Designing a minibinder against a DUF1795 protein

The target is a DUF1795 domain-containing protein from Morganellaceae. Its site is a face of beta strands bordered by a helix and several loops.

Target sequence: MNNTHDLAPFHFNQGSVMLPASWQDASILVLNSQDEKNGTSFTVSRDNLPWGLAFSQFAEREMTAISKQLKDYEAITHESGELNNFETETFEFRWRAPSGPVHQLMLLLNVPEQVLIFTGTCQGEMTATQREQMLAMMATFQPRDGQTDNG

The starting binder has 76 residues and meets the site mainly through its third helix: MSERTRRRVEKLLAGLPYEQFGIKSKELREEYIREILEWLETIPEEDVEEGLDENEERRLMRIFLTNLKFWARRNR

Structure prediction before any mutation:
């Protein structure tokens, strides 16, 4: 009996573990500035592109859902683009969370087998400087070796 | 809003990384969960409908995590 034939390595910064192919990466990275009193954070999260849905249609669907679900939602900007030859959709919006008003810059990135979501968040309103710094951070994204576009 | 959706949401909320944000008491954790559930009741039913598919669960997790960060700073 060779029960290990269904296992593949899952990699993270500190190493790897062997997981069955049926396990799905649902990890979320939350990164905070050491100057957290300035109210910024950066999050990397993931989603799956449903079968038969183009990336831009997925992004539109997600923002439509967000606009209906978030209290006091206010769209600010939307821009389609590319980063490292991957399609992107970048949305800027404000809304009122239970803990207070927030301002978010959300970049959806169409990478192989998933959608990566980079989210910059400020409590209150994001200044032009914070916005520019957040976009610059997102723009440094580099895929690790061996990643390819299956699109 | 539906009982199926509510149970799924409660499961998502239970899985949040409370200790990483300094929320170590069961009472504070339960207070956060109660606040989020009350907040969800303010959203129109048609905007939260149909049970949670995978995309909606991931979206809600992002929302809950965003709010937990700021909530924890206020309640510590």
């Amino acid at each position: 009996m060779n029960n290990t034939h269904d296992l593949a390595p899952f990699h993270f910064n500190q190493g790897s573990v062997m997981l069955p192919a049926s396990w799905q990466d649902a990890s979320i990275l939350v990164l905070n500035s050491q100057d957290e009193k300035n109210g910024t954070s950066f999050t990397v999260s993931r989603d799956n592109l449903p079968w038969g849905l183009a990336f831009s249609q997925f992004a539109e669907r997600e923002m439509t859902a967000i606009s209906k679900q978030l209290k006091d939602y206010e769209a600010i900007t939307h821009e389609s683009g590319e980063l490292n030859n991957f399609e992107t959709e970048t949305f800027e919006f404000r809304w009122r969370a239970p803990s207070g008003p927030v301002h978010q810059l959300m970049l959806l990135l169409n990478v192989p087998e998933q959608v990566l979501i980079f989210t910059g968040t400020c409590q209150g309103e994001m200044t032009a400087t914070q916005r520019e710094q957040m976009l610059a951070m997102m723009a440094t994204f580099q895929p690790r070796d061996g990643q390819t576009d299956n699109g | 809003m539906s009982e199926r959706t509510r149970r799924r949401v409660e499961k998502l909320l239970a899985g949040l990384p409370y200790e990483q944000f300094g929320i170590k008491s069961k009472e504070l954790r339960e207070e956060y969960i109660r606040e989020i559930l009350e907040w969800l009741e303010t959203i129109p039913e048609e905007d939260v409908e149909e049970g949670l598919d995978e995309n909606e669960e991931r979206r809600l997790m992002r929302i809950f995590l965003t709010n937990l960060k700021f909530w924890a700073r206020r309640n510590r």

Nothing here is measured in a lab: every structure and outcome is a computed prediction. Each mutant is made from, and compared with, the best design so far, called the working design. Edited positions always belong to the binder.

Problem: What follows from R to Y at position 62 and R to N at position 74? R62 rests against target S45 and I117, and R74 hydrogen-bonds to target S99.

Solution: Predicted binding is far weaker. No reliable complex emerges, so neither edit can be singled out.

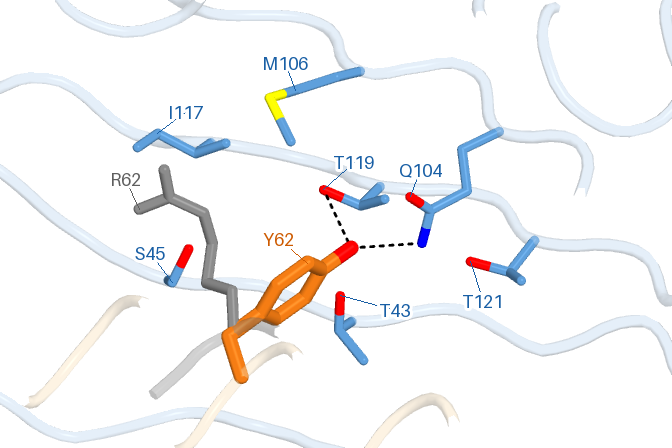
R to Y at position 62 near target S45 and I117, with the old side chain gray, the new one orange and target residues blue. These views use one predicted model apiece and draw its polar contacts as dashes; the description keeps to bonds found in a majority of the models.

Problem: How about F to P at position 21, R to N at 58 and W to L at 71? R58 forms a salt bridge with target D47, while the two rings graze target V30 and S99.

Solution: This mutant scores below the working design. Its placement is too uncertain to show why.

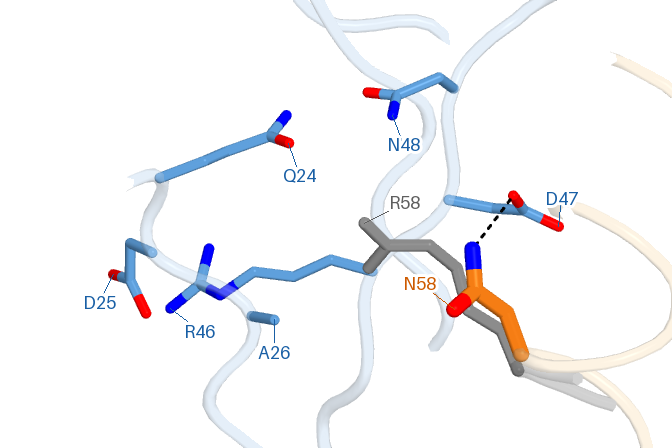
R to N at position 58, near target Q24, R46 and D47.

Problem: R58 also hydrogen-bonds to target Q24 and R46, and K69 to target N32 and S41. What do R to E at position 58 and K to I at 69 do?

Solution: Predicted binding is stronger, and both edits are kept. Binder E58 retains only contact with target D47, while I69 lies against target V30 and S41. Pairing isoleucine with the nonpolar valine may outweigh the lost bonds, though neither edit is tested alone.

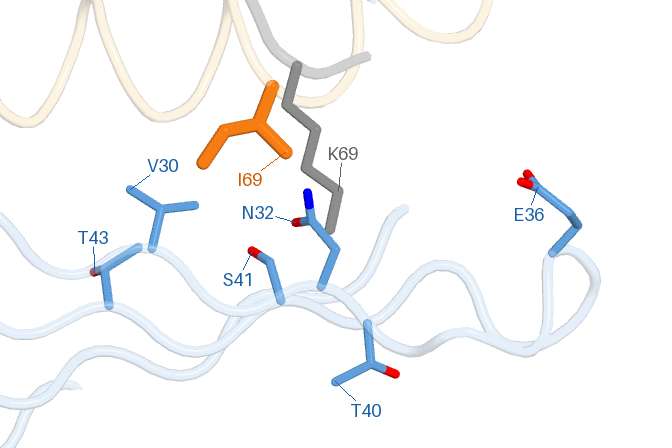
K to I at position 69, near target V30, N32 and S41.

Problem: Binder R59 and R62 both form salt bridges with target E62. What comes of R to Q at position 59 and R to K at 62?

Solution: The mutant is predicted to bind much more weakly, with no dependable arrangement. Glutamine lacks the charge and lysine offers fewer hydrogen bonds, which may poorly serve this acidic spot.

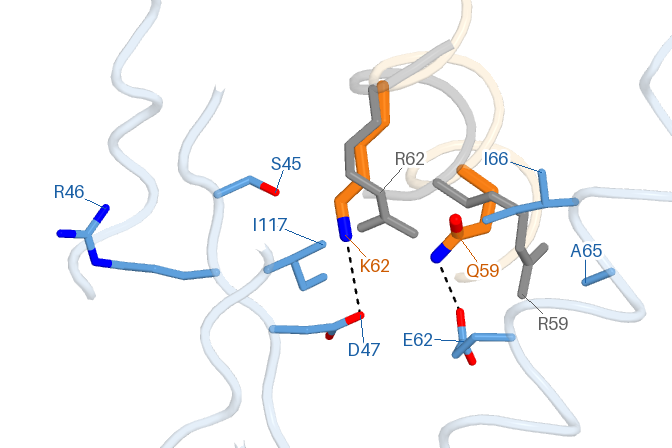
R to Q at position 59 and R to K at 62, near target S45, E62 and I66.

Problem: Binder V48, in a loop, makes no lasting target contact. Does V to I at position 48 matter?

Solution: It comes out ahead in the prediction and joins the working design. I48 just reaches target Q69. The extra carbon may improve local packing, but so light a contact explains little.

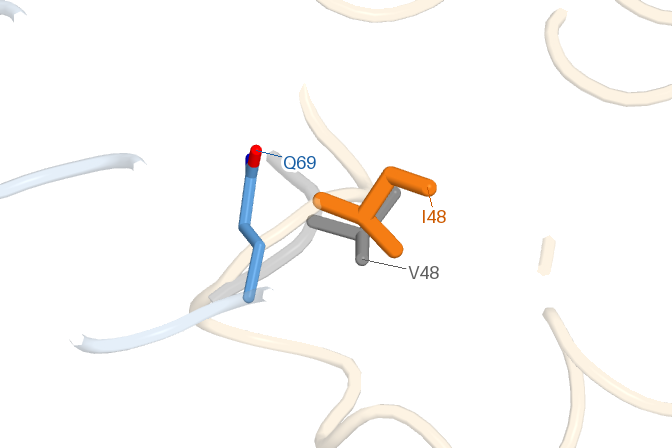
V to I at position 48, near target Q69.

Problem: What about I to N at position 36 and D to N at 47? I36 brushes target P98, and binder D47 touches target K68 and Q69.

Solution: The pair is computed to be highly unfavorable. N47 bonds to the backbone of target K68, but hydrogen bonds to target D47, N48 and K71 disappear. A polar residue at 36 might disturb the binder's own packing.

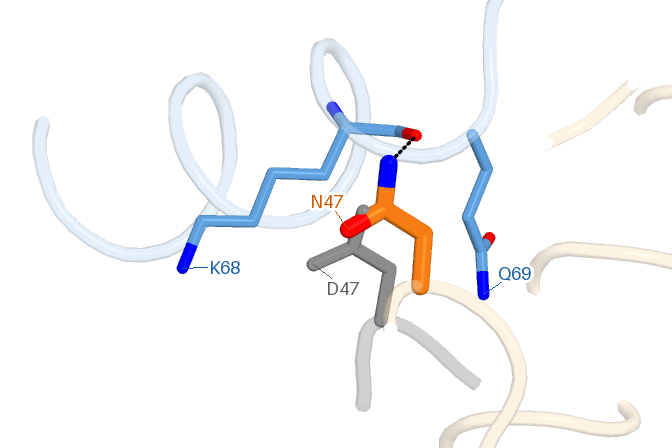
D to N at position 47, near target K68 and Q69.

Problem: How do Y to F at position 18, E to R at 58 and F to L at 70 fare? Y18 has no regular target partner, E58 touches target D47, and F70 covers target V102 and T121 through Q123.

Solution: The mutant is predicted to bind more tightly, and all three edits carry forward. R58 regains its salt bridge, L70 meets target S99, G100 and Q123, and F18 stays unengaged. Restoring opposite charges plausibly helps, but the credit cannot be divided.

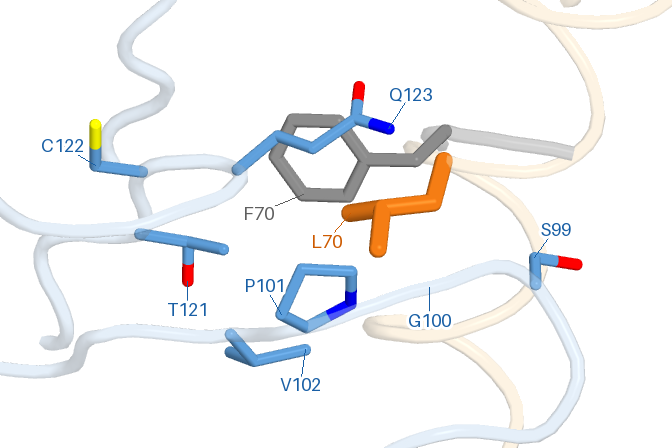
F to L at position 70, near target S99, G100, V102 and Q123.

Problem: Binder R58 and R62 now both pair with target D47, and W71 skims target S99. What happens with R to I at positions 58 and 62, plus W to F at 71?

Solution: The mutant falls far behind in the prediction. Both isoleucines touch target S45, but the salt bridges vanish, as do binder N55's hydrogen bonds. Nonpolar side chains seem ill suited to this acidic patch.

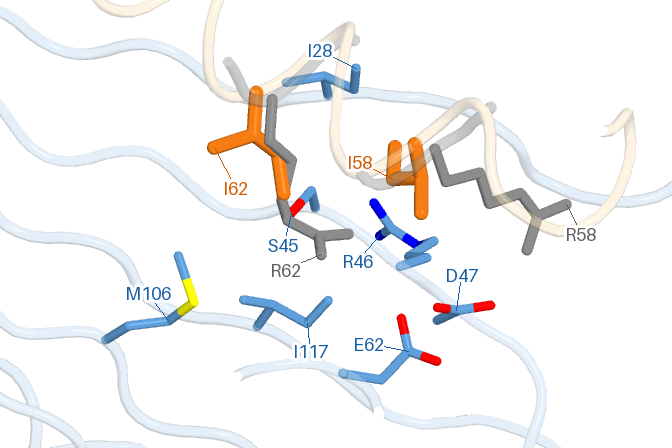
R to I at positions 58 and 62, near target S45, D47 and E62.

Problem: Binder D47 leans on target K68 and bonds through its backbone to target Q69. What does D to L at position 47 do?

Solution: Predicted binding is weaker. Leucine keeps both contacts, but binder E56 loses its hydrogen bond to target Q69. A negative charge may be preferable beside the lysine.

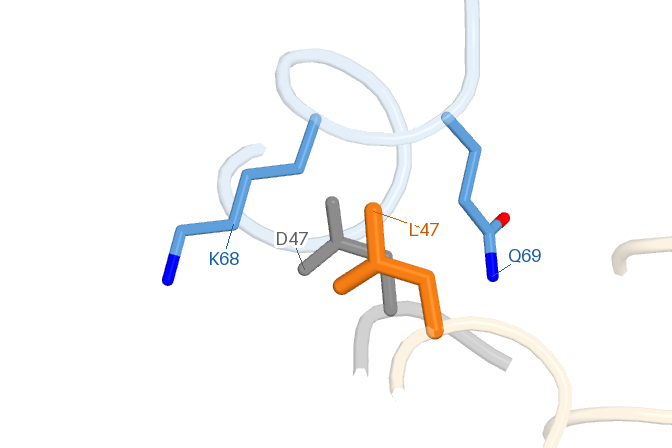
D to L at position 47, near target K68 and Q69.

Problem: What results from W to F at position 39, R to Y at 58 and N to Y at 67? W39 and N67 lie against the target's P98 loop, and R58 pairs with target D47.

Solution: This mutant scores far below the working design and cannot be placed reliably. Disturbing both ends of the interface may be the cause.

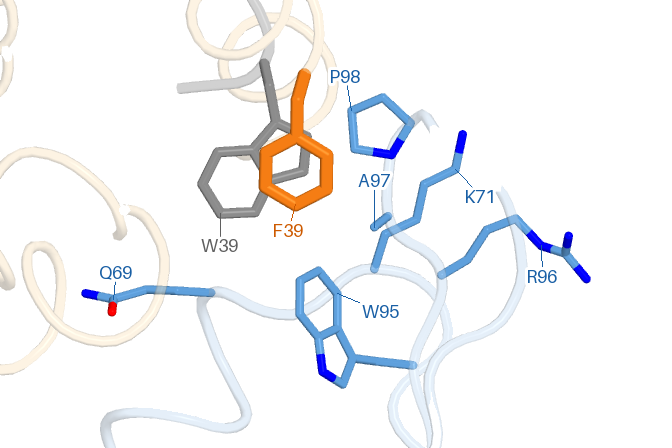
W to F at position 39, near target W95 and P98.

Problem: How about I to A at position 36 and E to T at 54? I36 grazes target P98, while E54 hydrogen-bonds to target N48 but sits near the like-charged target D47.

Solution: Predicted binding is much weaker. T54 loses touch with the target, and binder N55 and E56 shed hydrogen bonds. These losses, or poorer internal packing around A36, may outweigh any relief from repulsion.

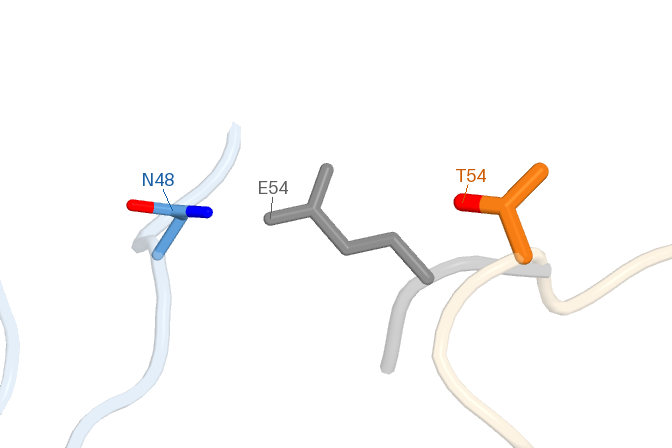
E to T at position 54, near target N48.

Problem: Binder E35 only brushes target P98. What is the effect of E to Y at position 35?

Solution: It is computed to be unfavorable. Y35 finds no stable target partner, and binder N67 loses contact with target P98 and the S99 backbone, suggesting a poorer fit along that loop.

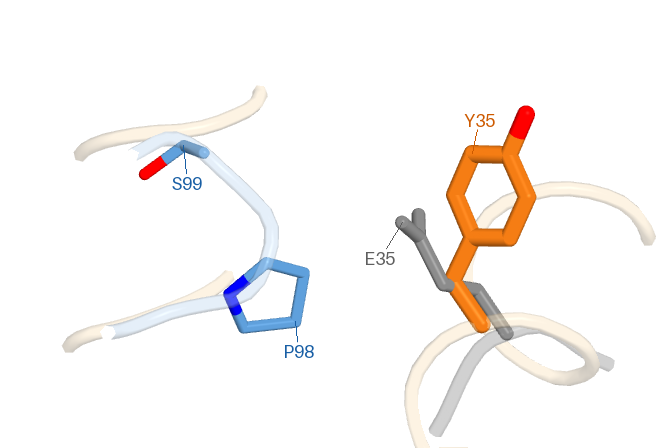
E to Y at position 35, near target P98 and S99.

Problem: Binder F21, in a loop, now rests on target V30. How does F to N at position 21 fare?

Solution: The mutant is predicted to bind far more weakly. N21 merely grazes target N32, and is probably too small and polar to cover the valine.

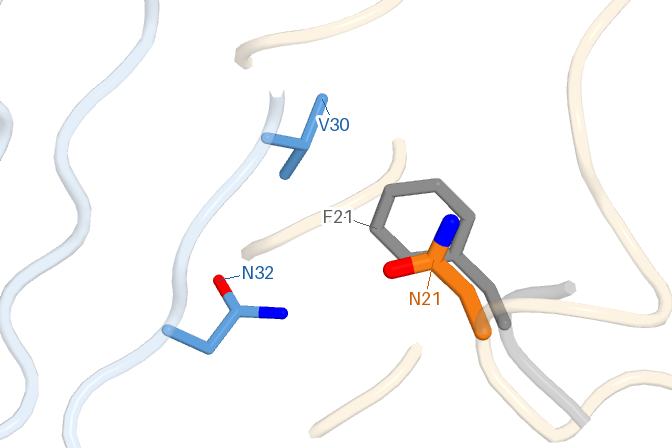
F to N at position 21, near target V30 and N32.

Problem: What follows from I to V at position 48, I to K at 69 and L to F at 70? The outgoing residues touch target Q69, V30 and the S99 loop, respectively.

Solution: These reversions come out far behind in the prediction. K69 and F70 recover their starting contacts, but binder positions 65 and 69 both leave target V30. Covering that valine may be worth more than the regained hydrogen bonds, though the edits act together.

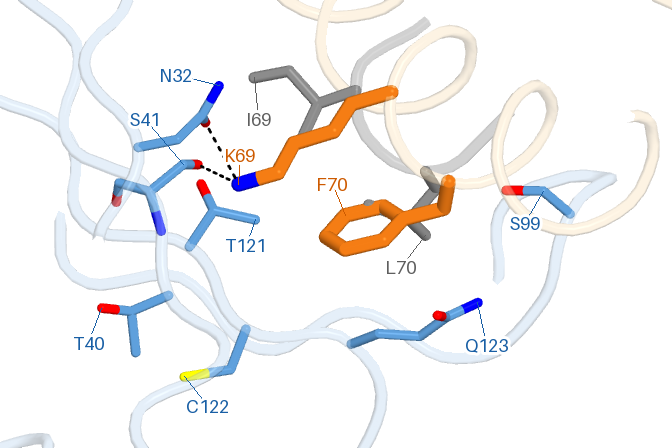
I to K at position 69 and L to F at 70, near target N32, S41 and Q123.

Problem: Binder N55 hydrogen-bonds to target D47, N48 and R61, and R74 skims target P98 and S99. What do N to Y at position 55 and R to Y at 74 do?

Solution: Predicted binding is weaker. Y55 lies against target D47, P50 and F58 but keeps only the N48 bond, and Y74 bonds to target Q123. Ring contacts apparently do not repay the lost polar network.

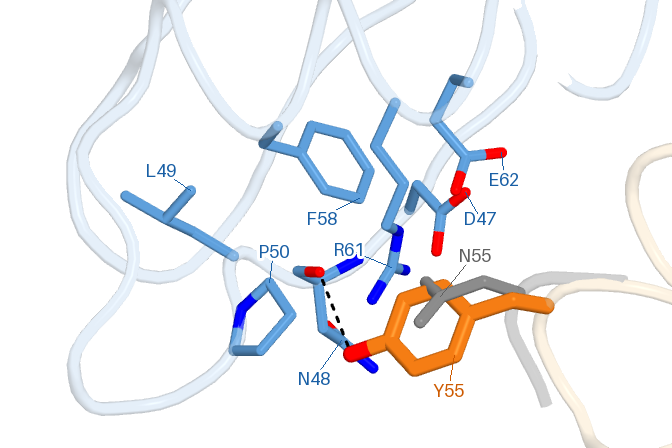
N to Y at position 55, near target D47, P50, F58 and R61.

Problem: What about N to T at position 67 and R to L at 73? N67 bonds to both backbone and side chain of target S99, and R73 touches target G39.

Solution: The mutant scores below the working design. L73 keeps its contact, but T67 trades the loop for target W95, perhaps because threonine is too short to reach the serine.

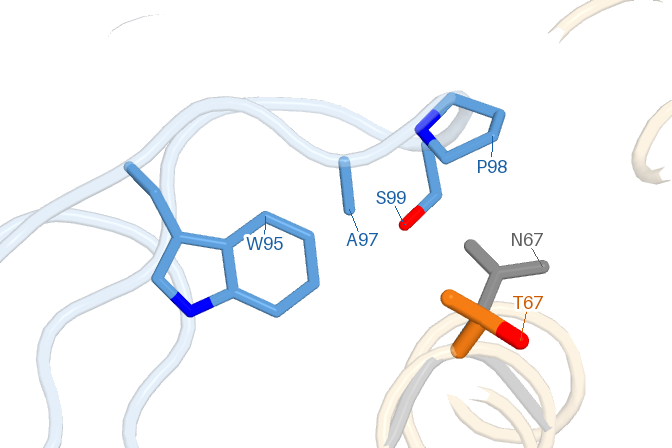
N to T at position 67, near target W95, P98 and S99.

Problem: What comes of R to I at position 62, N to D at 67 and R to E at 73? R62 bridges target D47 and E62, N67 holds target S99, and R73 meets target G39.

Solution: The combination is computed to be unfavorable. D67 preserves the serine bonds and E73 loosens its contact, while I62 touches only target I28. The missing salt bridges are a likely contributor.

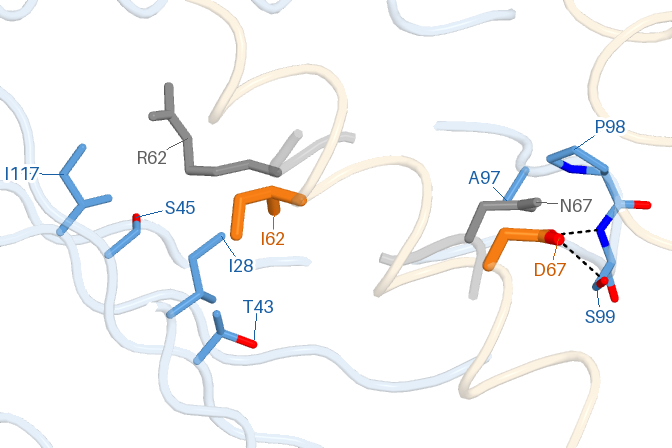
R to I at position 62 and N to D at 67, near target I28, S45 and S99.

The best design overall carries Y to F at position 18, V to I at 48, K to I at 69 and F to L at 70. Its interface is modelled confidently, and its predicted binding is far stronger than at the start.

Final sequence: MSERTRRRVEKLLAGLPFEQFGIKSKELREEYIREILEWLETIPEEDIEEGLDENEERRLMRIFLTNLILWARRNR

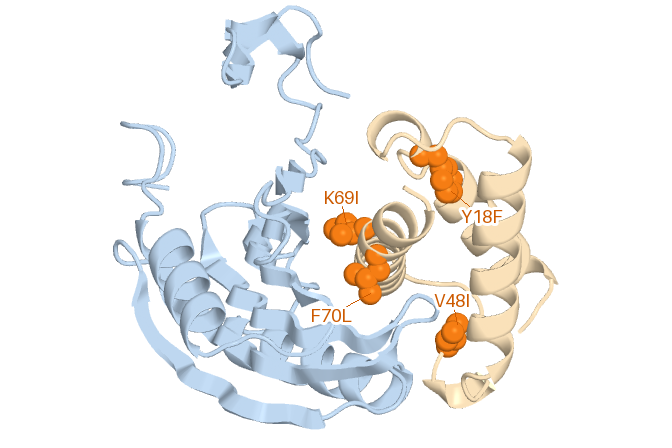
The final complex, with the target pale blue, the binder pale orange and side chains that differ from the start as orange spheres.

The predictions favor a binder whose third helix matches three regions of the target. Facing acidic target D47 and E62, they favor arginines at 58, 59 and 62, with asparagine at 55 for hydrogen bonds, although glutamate at 58 appears in one improved mutant. Over target V30, they favor nonpolar cover from binder L65 and I69, joined by F21, which has the clearest evidence. Along the target's P98 and S99 loop, they favor a hydrogen-bonding asparagine at 67, flanked by binder W39 and L70.

Beside target K68 and Q69, single edits support aspartate at binder position 47 and isoleucine at 48. The predictions argue against a small polar residue at 21, against swapping the charged and hydrogen-bonding anchors for nonpolar or aromatic ones, and against assuming that lightly engaged positions such as 35 are free to change.